Engineer: An arginine on a strand of the target, a YlxR domain-containing protein from Microbacterium, pairs with acidic side chains from our nanobody's CDR3.

The target sequence is: MNPVRMCVGCRTRAPRSALLRVVAVEANVIPDERATMPGRGAWVHETHECVDAALRRRAFVRALRVSGPLDTQTIEKRLNGYGQKVNGSK

The starting nanobody, numbered sequentially along its chain, is: QVQLQESGGGLVQPGGSLRLSCAASGFTFSDYGMSWVRQAPGEGREWVSTISPNGGYIYYADSVEGRFTIARDNVKNTLYLLMDSLKSDDTAVYYCARDYLDDDGDGVEYWGQGTQVTVSS

Predicted complex (target, then binder):
Amino acid sequence: MNPVRMCVGCRTRAPRSALLRVVAVEANVIPDERATMPGRGAWVHETHECVDAALRRRAFVRALRVSGPLDTQTIEKRLNGYGQKVNGSK
Amino acid sequence: QVQLQESGGGLVQPGGSLRLSCAASGFTFSDYGMSWVRQAPGEGREWVSTISPNGGYIYYADSVEGRFTIARDNVKNTLYLLMDSLKSDDTAVYYCARDYLDDDGDGVEYWGQGTQVTVSS
Repeated sequence: MNPVRMCVGCRTRAPRSALLRVVAVEANVIPDERATMPGRGAWVHETHECVDAALRRRAFVRALRVSGPLDTQTIEKRLNGYGQKVNGSK
Repeated sequence: QVQLQESGGGLVQPGGSLRLSCAASGFTFSDYGMSWVRQAPGEGREWVSTISPNGGYIYYADSVEGRFTIARDNVKNTLYLLMDSLKSDDTAVYYCARDYLDDDGDGVEYWGQGTQVTVSS
């Protein structure tokens, strides 16, 4: 049985296996690839579209229920893939 | 006010097909992911399938994958579920649901009234 979670970017239900879990650690949004880190998590498709939507809406602050601003550089850098873009990535 | 109205259910023989529709109004349909959820008599609700706002993500429960097809028409504000190769275990009330996580971080869903699908010989 594959649990279902809601992507905070596009607000769509998806199997947990299709989403990236993130947690707040010392005011940073940290990717939790193995979904093993303690605390409240939020779930997002690991795509520019969904992460950018979540950033614009400040969805991580709300979903993680933290009281202050969060640093999102780590997840943003992860998406940029150290500059590796693949044309026609299907 | 949000309204979801399912239709297309009925009585069908095993191996048969049905197409369910869900007419949506009272909100900007293209901004929301949409799901089908079903409930068999005496059981809890079971997630069936989900489609993202622009159709870019589509997911199915293992029990229906390969047999059911979810689709949406954002011009007509309508969600569809094409059900093929129906089995008796598919007998349930099928609900159209709007996926939403509001700005406060709480999940919010709206449900239609449901449409009955009965698969029996």

Analyst: That is target R13, which forms salt bridges with binder D99 and E109. Every structure and binding change we discuss is computed, not measured.

Engineer: The first round is Y57→E/D103→E. Binder Y57, in CDR2, rests against target H45 and hydrogen-bonds to T47. D103, in CDR3, holds target R62 through packing, a salt bridge and a backbone hydrogen bond. How should the variant rank against the start?

Analyst: Below it in predicted binding, with no reliable pose. Losing the ring or lengthening the acid could be responsible, but this pair cannot separate them.

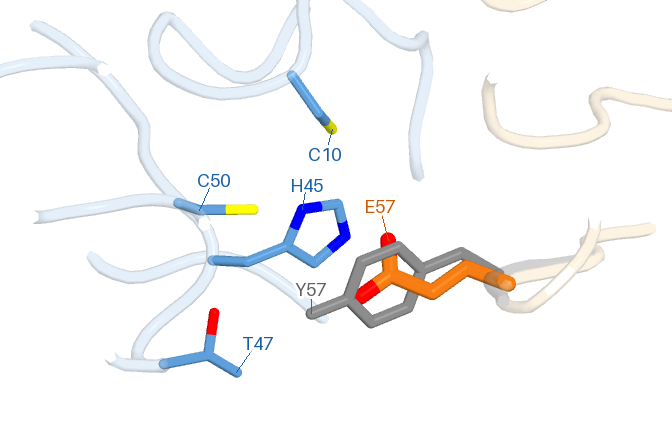
Y57→E is overlaid on the earlier pose near target H45 and T47, with the old side chain gray, the new one orange and target residues blue. Throughout, dashed lines are the polar contacts of just the one model drawn; the text counts only contacts that most of the models share.

Engineer: Binder G105, in CDR3, grazes target R40 and A63. True or false: G105→N would boost predicted affinity.

Analyst: False; it goes down, and the variant's placement is uncertain. Glycine may allow a turn or a close approach that asparagine hinders.

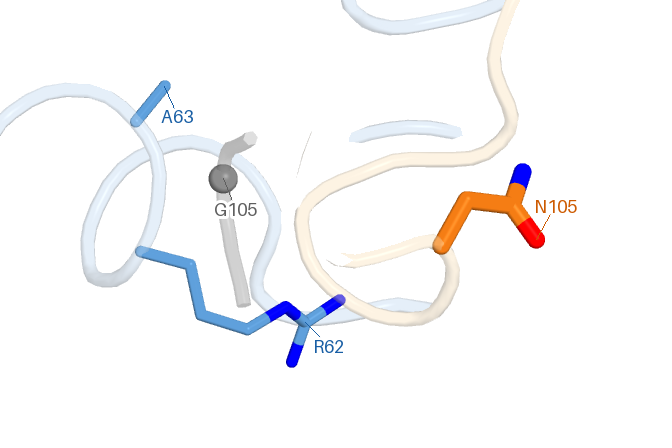
G105→N is overlaid on the earlier pose beside target R62 and A63.

Engineer: Binder G33, in CDR1, brushes target R11 and T12, while D104, in CDR3, brushes target R62. Which direction does binding move with G33→E/D104→K?

Analyst: Downward, in the prediction, and no dependable pose emerges. Lysine near an arginine could be repelled, or glutamate could crowd the space glycine leaves, but neither replacement is tested alone.

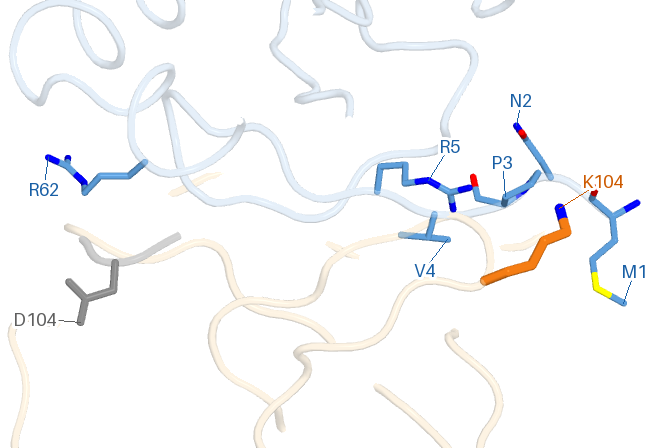
D104→K is overlaid on the earlier pose with target R62 and M1 through R5.

Engineer: Back at binder Y57, which contacts target H45 and T47, is Y57→K expected to be a poorer binder than the start?

Analyst: Yes, poorer. Its contacts cannot be assigned with confidence. A flexible lysine may be a weak substitute for a flat ring against histidine.

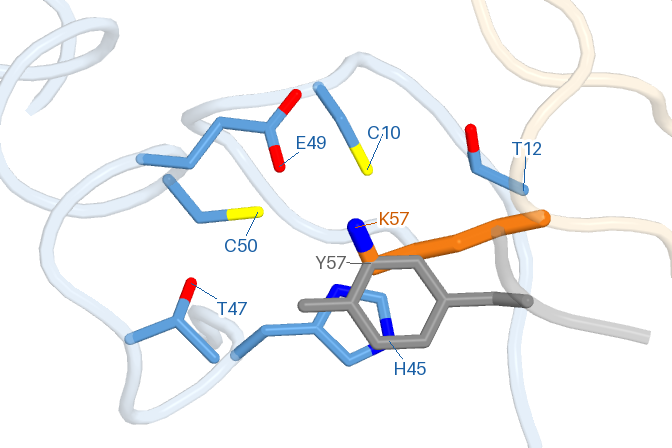
Y57→K is shown with target H45, T47 and E49.

Engineer: True or false: G105→Y, replacing the binder glycine that skims target R40 and A63, would favor binding in the model.

Analyst: False; it would disfavor it. There is no trustworthy pose, though a bulky ring could plausibly disturb the loop.

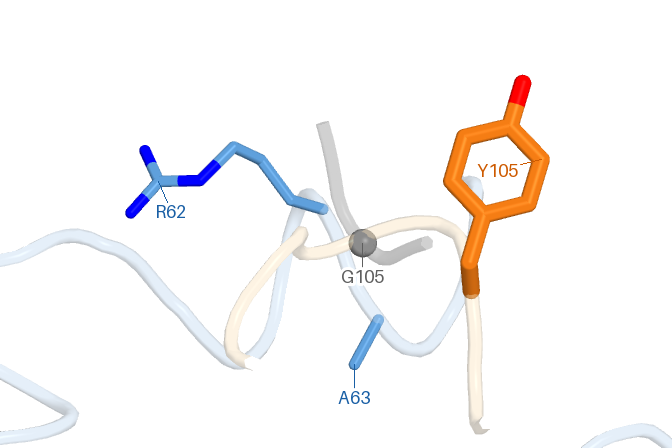
G105→Y is overlaid on the earlier pose beside target R62 and A63.

Engineer: What does G105→H, at that same lightly touching glycine, do to affinity?

Analyst: It reduces predicted affinity, again leaving the pose unsettled. Asparagine, tyrosine and histidine all lose, which suggests that the position needs glycine's small size or backbone freedom.

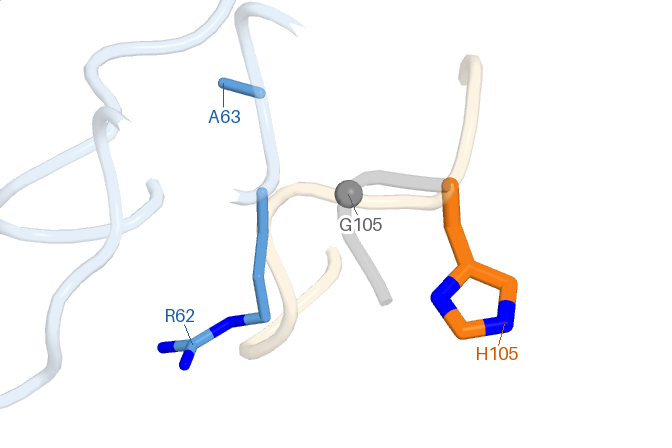
G105→H is overlaid on the earlier pose near target R62 and A63.

Engineer: In CDR2, binder T50 lies against target R13, and binder I51 just reaches target T12. Where should T50→D/I51→L rank?

Analyst: Below the start in computed binding, so the start remains the best design so far. An acid near R13 sounds attractive, but without a firm pose the contacts offer no explanation, and either replacement could be at fault.

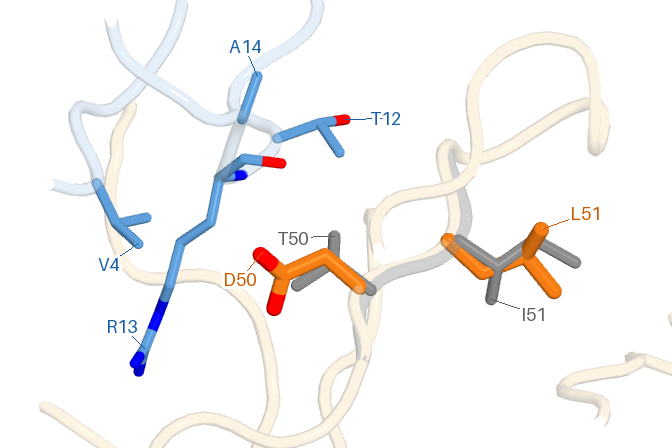
T50→D/I51→L is overlaid on the earlier pose by target T12 and R13.

Engineer: Binder D103 has its salt bridge and backbone hydrogen bond to target R62. True or false: D103→Y would raise modelled affinity.

Analyst: False; it falls, and the new contacts are uncertain. Losing the charge may matter. Glutamate also appears here in a losing pair, so aspartate's short reach may count too.

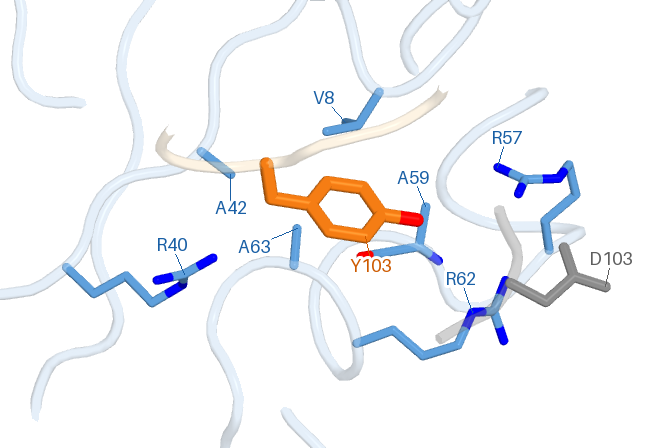
D103→Y is overlaid on the earlier pose among target R40, R62 and A63.

Engineer: Which way does binding move with Y57→R, replacing the binder tyrosine that meets target H45 and T47?

Analyst: Upward, by a large predicted margin, making this the best design so far. Binder R57 keeps the H45 packing and T47 hydrogen bond and adds a salt bridge to target E49. Elsewhere, binder L101 gains a backbone hydrogen bond to target R11, while binder S52 loses its packing against T12. Since lysine loses here, charge alone is an unlikely explanation. Arginine's flat, hydrogen-bonding tip may preserve what tyrosine offers while reaching farther.

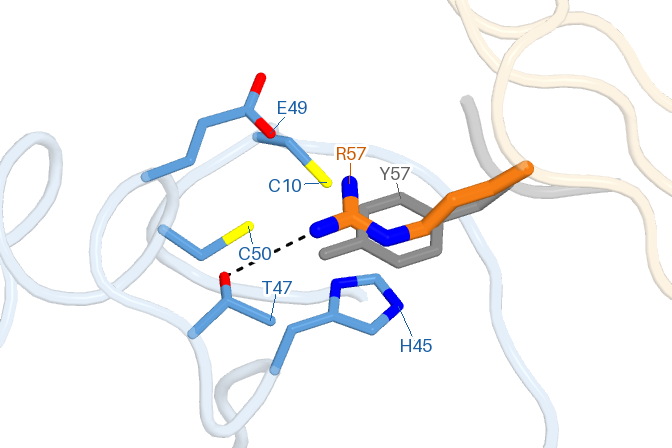
Y57→R is shown with target H45, T47 and E49.

Engineer: Binder G107, in CDR3, has no lasting target contact. With R57 carried forward, is G107→P predicted to make a poorer binder?

Analyst: No, a better one, and the proline is kept. It only grazes target M6, and binder R57 loses its bridge to E49, so contacts do not explain the gain. Proline may restrict the loop to a useful shape.

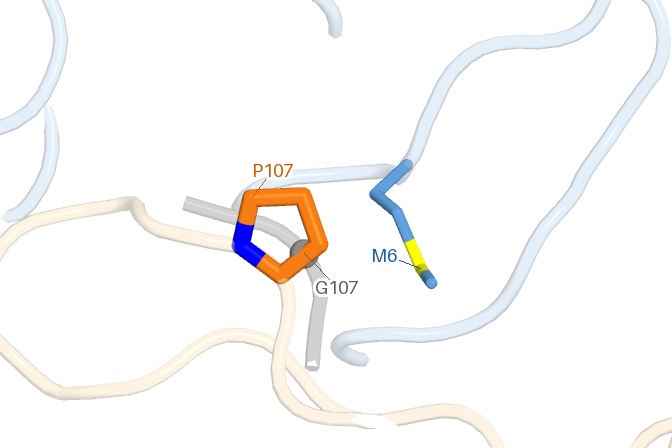
G107→P is shown beside target M6.

Engineer: Binder R57 now simply leans on target H45. True or false: relative to the best design so far, R57→I would favor modelled binding.

Analyst: False; it would strongly disfavor it. Isoleucine makes no persistent target contact, and binder D103 loses its backbone hydrogen bond to target R62. A short, branched side chain probably cannot reach H45.

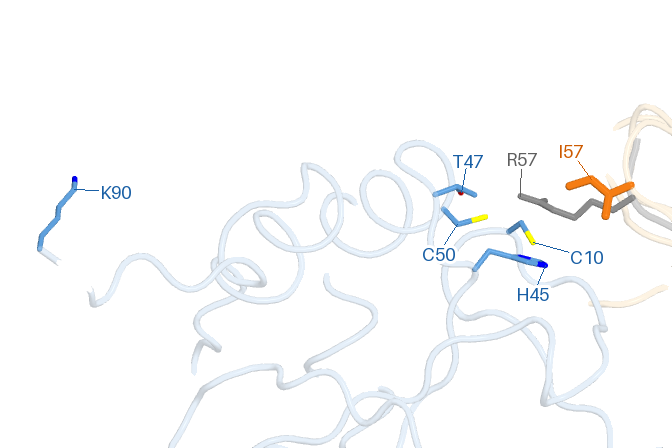
R57→I is shown with target H45, T47 and C50.

Engineer: Binder M34, in CDR1, has no stable target contact, and S52, in CDR2, only brushes target T12. What does M34→H/S52→E do to affinity?

Analyst: It raises predicted affinity, and both replacements carry forward. H34 still makes no consistent contact, while E52 settles against T12. Binder R57 gains a hydrogen bond to target H45, and binder D99 gains packing against T12. The fit around T12 may be closer, but neither replacement can take the credit alone.

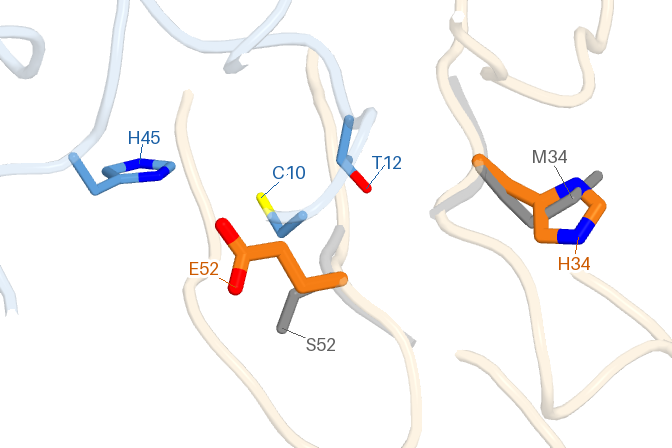
M34→H/S52→E is shown with target C10, T12 and H45.

Engineer: Binder R57 now hydrogen-bonds to target H45 as well as resting on it. How should R57→I rank against this updated design?

Analyst: Far below it in predicted binding, this time without a reliable pose. A large loss in both backgrounds supports the idea that this position needs reach and a flat, polar end.

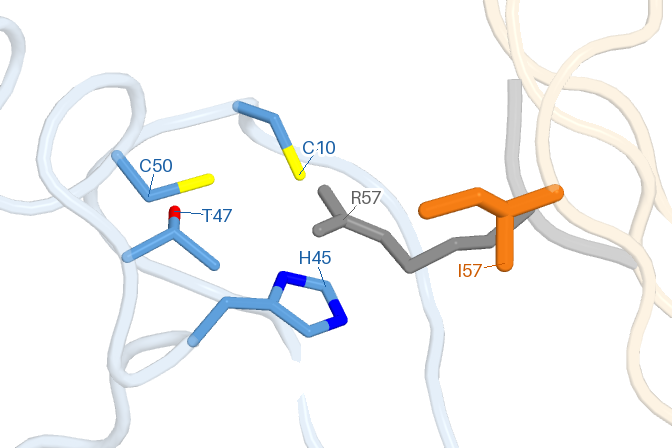
R57→I is overlaid on the earlier pose near target H45 and T47.

Engineer: Binder D99 lies against target M6, T12 and R13, forming a salt bridge with R13 and a hydrogen bond to its backbone. True or false: D99→T would boost computed affinity.

Analyst: False; it drops sharply, and the placement becomes uncertain. Threonine can hydrogen-bond but has no charge, so it probably cannot reproduce that combined hold on the arginine's side chain and backbone.

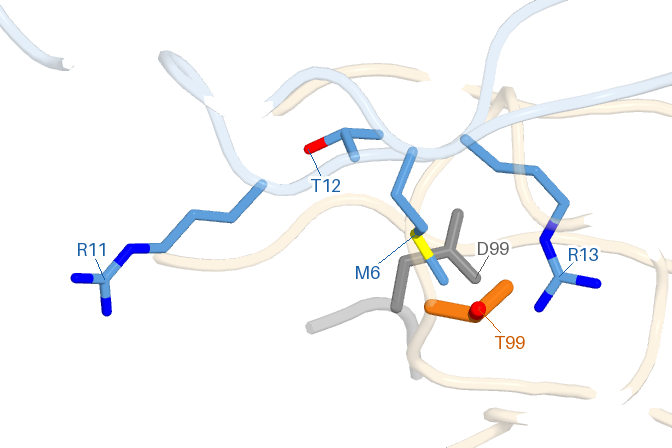
D99→T is overlaid on the earlier pose with target M6, R11, T12 and R13.

Engineer: Binder E52 sits against target T12, and D106, in CDR3, forms a salt bridge with target R65. Where does binding move with E52→S/D106→Y?

Analyst: Nowhere much; the prediction stays about flat, so E52 and D106 remain. Serine only skims T12, and binder R57 loses its hydrogen bond to H45, while Y106 packs against R65 and hydrogen-bonds to it. The replacements could each be neutral, or their effects could cancel.

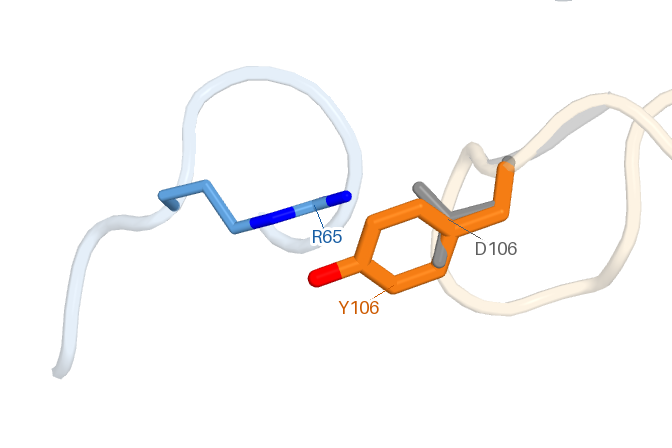
D106→Y is shown beside target R65.

Engineer: Binder Y59, in CDR2, covers target A14, P15 and A18 and hydrogen-bonds to H45. Is Y59→R expected to bind more poorly than the best design so far?

Analyst: Yes, far more poorly. Arginine packs only against H45, and its neighbors shift. Binder T50 trades packing on target R13 for contact with T12 and a hydrogen bond to R13's backbone, while binder E52 reaches target C10. Binder S35 loses its hydrogen bond to R13, and binder W47 loses contact with target N2. The nonpolar alanine and proline patch probably suits a ring better than a charged chain.

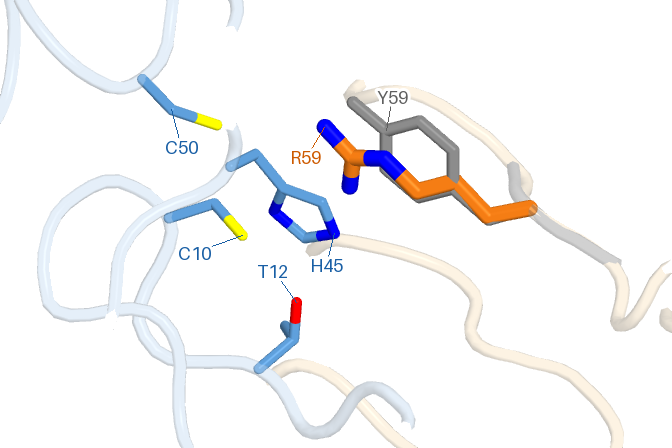
Y59→R is shown near target T12 and H45, with the old binder overlaid on the new pose.

Engineer: True or false: Y59→D, replacing that same ring over target A14, P15 and A18, would favor predicted binding.

Analyst: False; it would heavily disfavor it, and no clear pose emerges. With either charge losing here, the likely common cause is the missing tyrosine, which both covers the patch and bonds to H45.

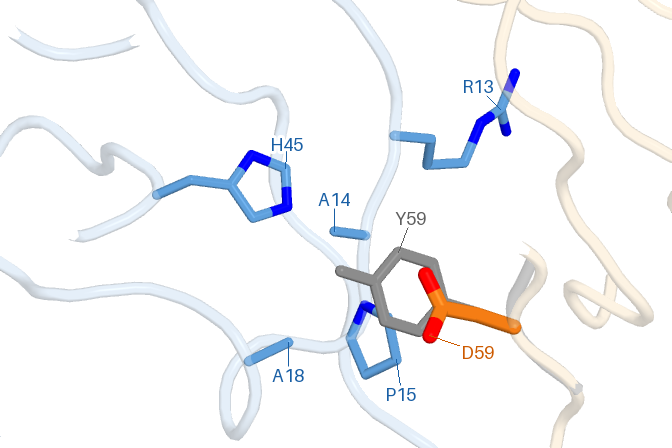
Y59→D is overlaid on the earlier pose with target A14, P15, A18 and H45.

Engineer: In the best design so far, binder D103 now forms its salt bridge with target R11. What does D103→G do to affinity?

Analyst: It greatly reduces predicted affinity, leaving no dependable contacts to read. Glycine removes the acid and may loosen the loop. Together with the earlier replacements here, that suggests aspartate suits this arginine-rich surface.

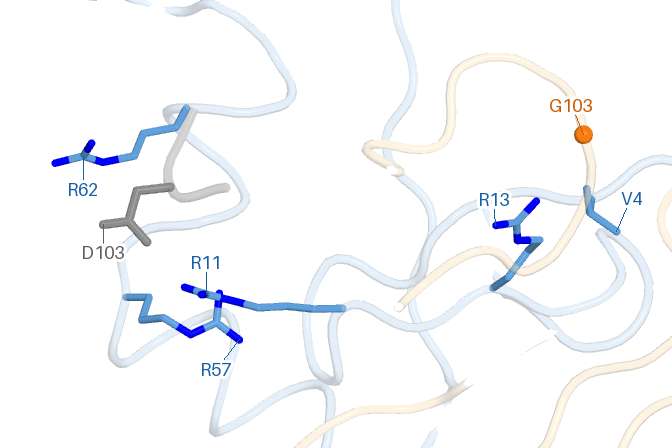
D103→G is overlaid on the earlier pose among target R11, R13 and R62.

Engineer: Which design comes out best overall?

Analyst: The one carrying M34→H/S52→E/Y57→R/G107→P. It is predicted to bind far better than the start, and its interface is modelled with confidence.

Its sequence is: QVQLQESGGGLVQPGGSLRLSCAASGFTFSDYGHSWVRQAPGEGREWVSTIEPNGGRIYYADSVEGRFTIARDNVKNTLYLLMDSLKSDDTAVYYCARDYLDDDGDPVEYWGQGTQVTVSS

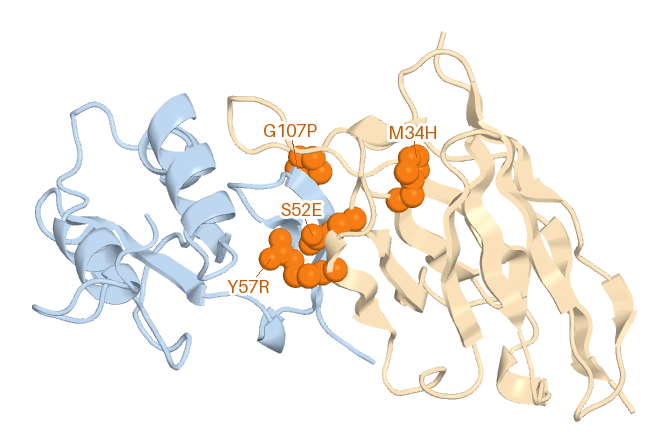
The whole final complex shows the target in pale blue and the binder in pale orange, with side chains that differ from the start as orange spheres.

Engineer: So what does this target want from a binder?

Analyst: The predictions favor an acidic CDR3 facing the target's arginines. The strongest evidence is for aspartate at binder position 99, against target R13, and at 103, against target R11. Binder D104, D106 and E109 also pair with target R62, R65 and R13 respectively, though none is tested alone, and tyrosine at 106 is tolerated alongside E52→S.

In CDR2, they favor tyrosine at 59 to cover target A14, P15 and A18, and arginine at 57 to meet target H45. They also favor glycine at 105 and proline at 107, perhaps for loop shape, and H34 with E52 as a pair. Binder W47, Y100 and L101 supply further packing, but no round varies them.

The predictions argue against glycine or tyrosine at 103, threonine at 99, a charged replacement at 59, isoleucine or lysine at 57, and added bulk at 105. Complementary charge appears to help only when the side chain also has the shape and reach to fit.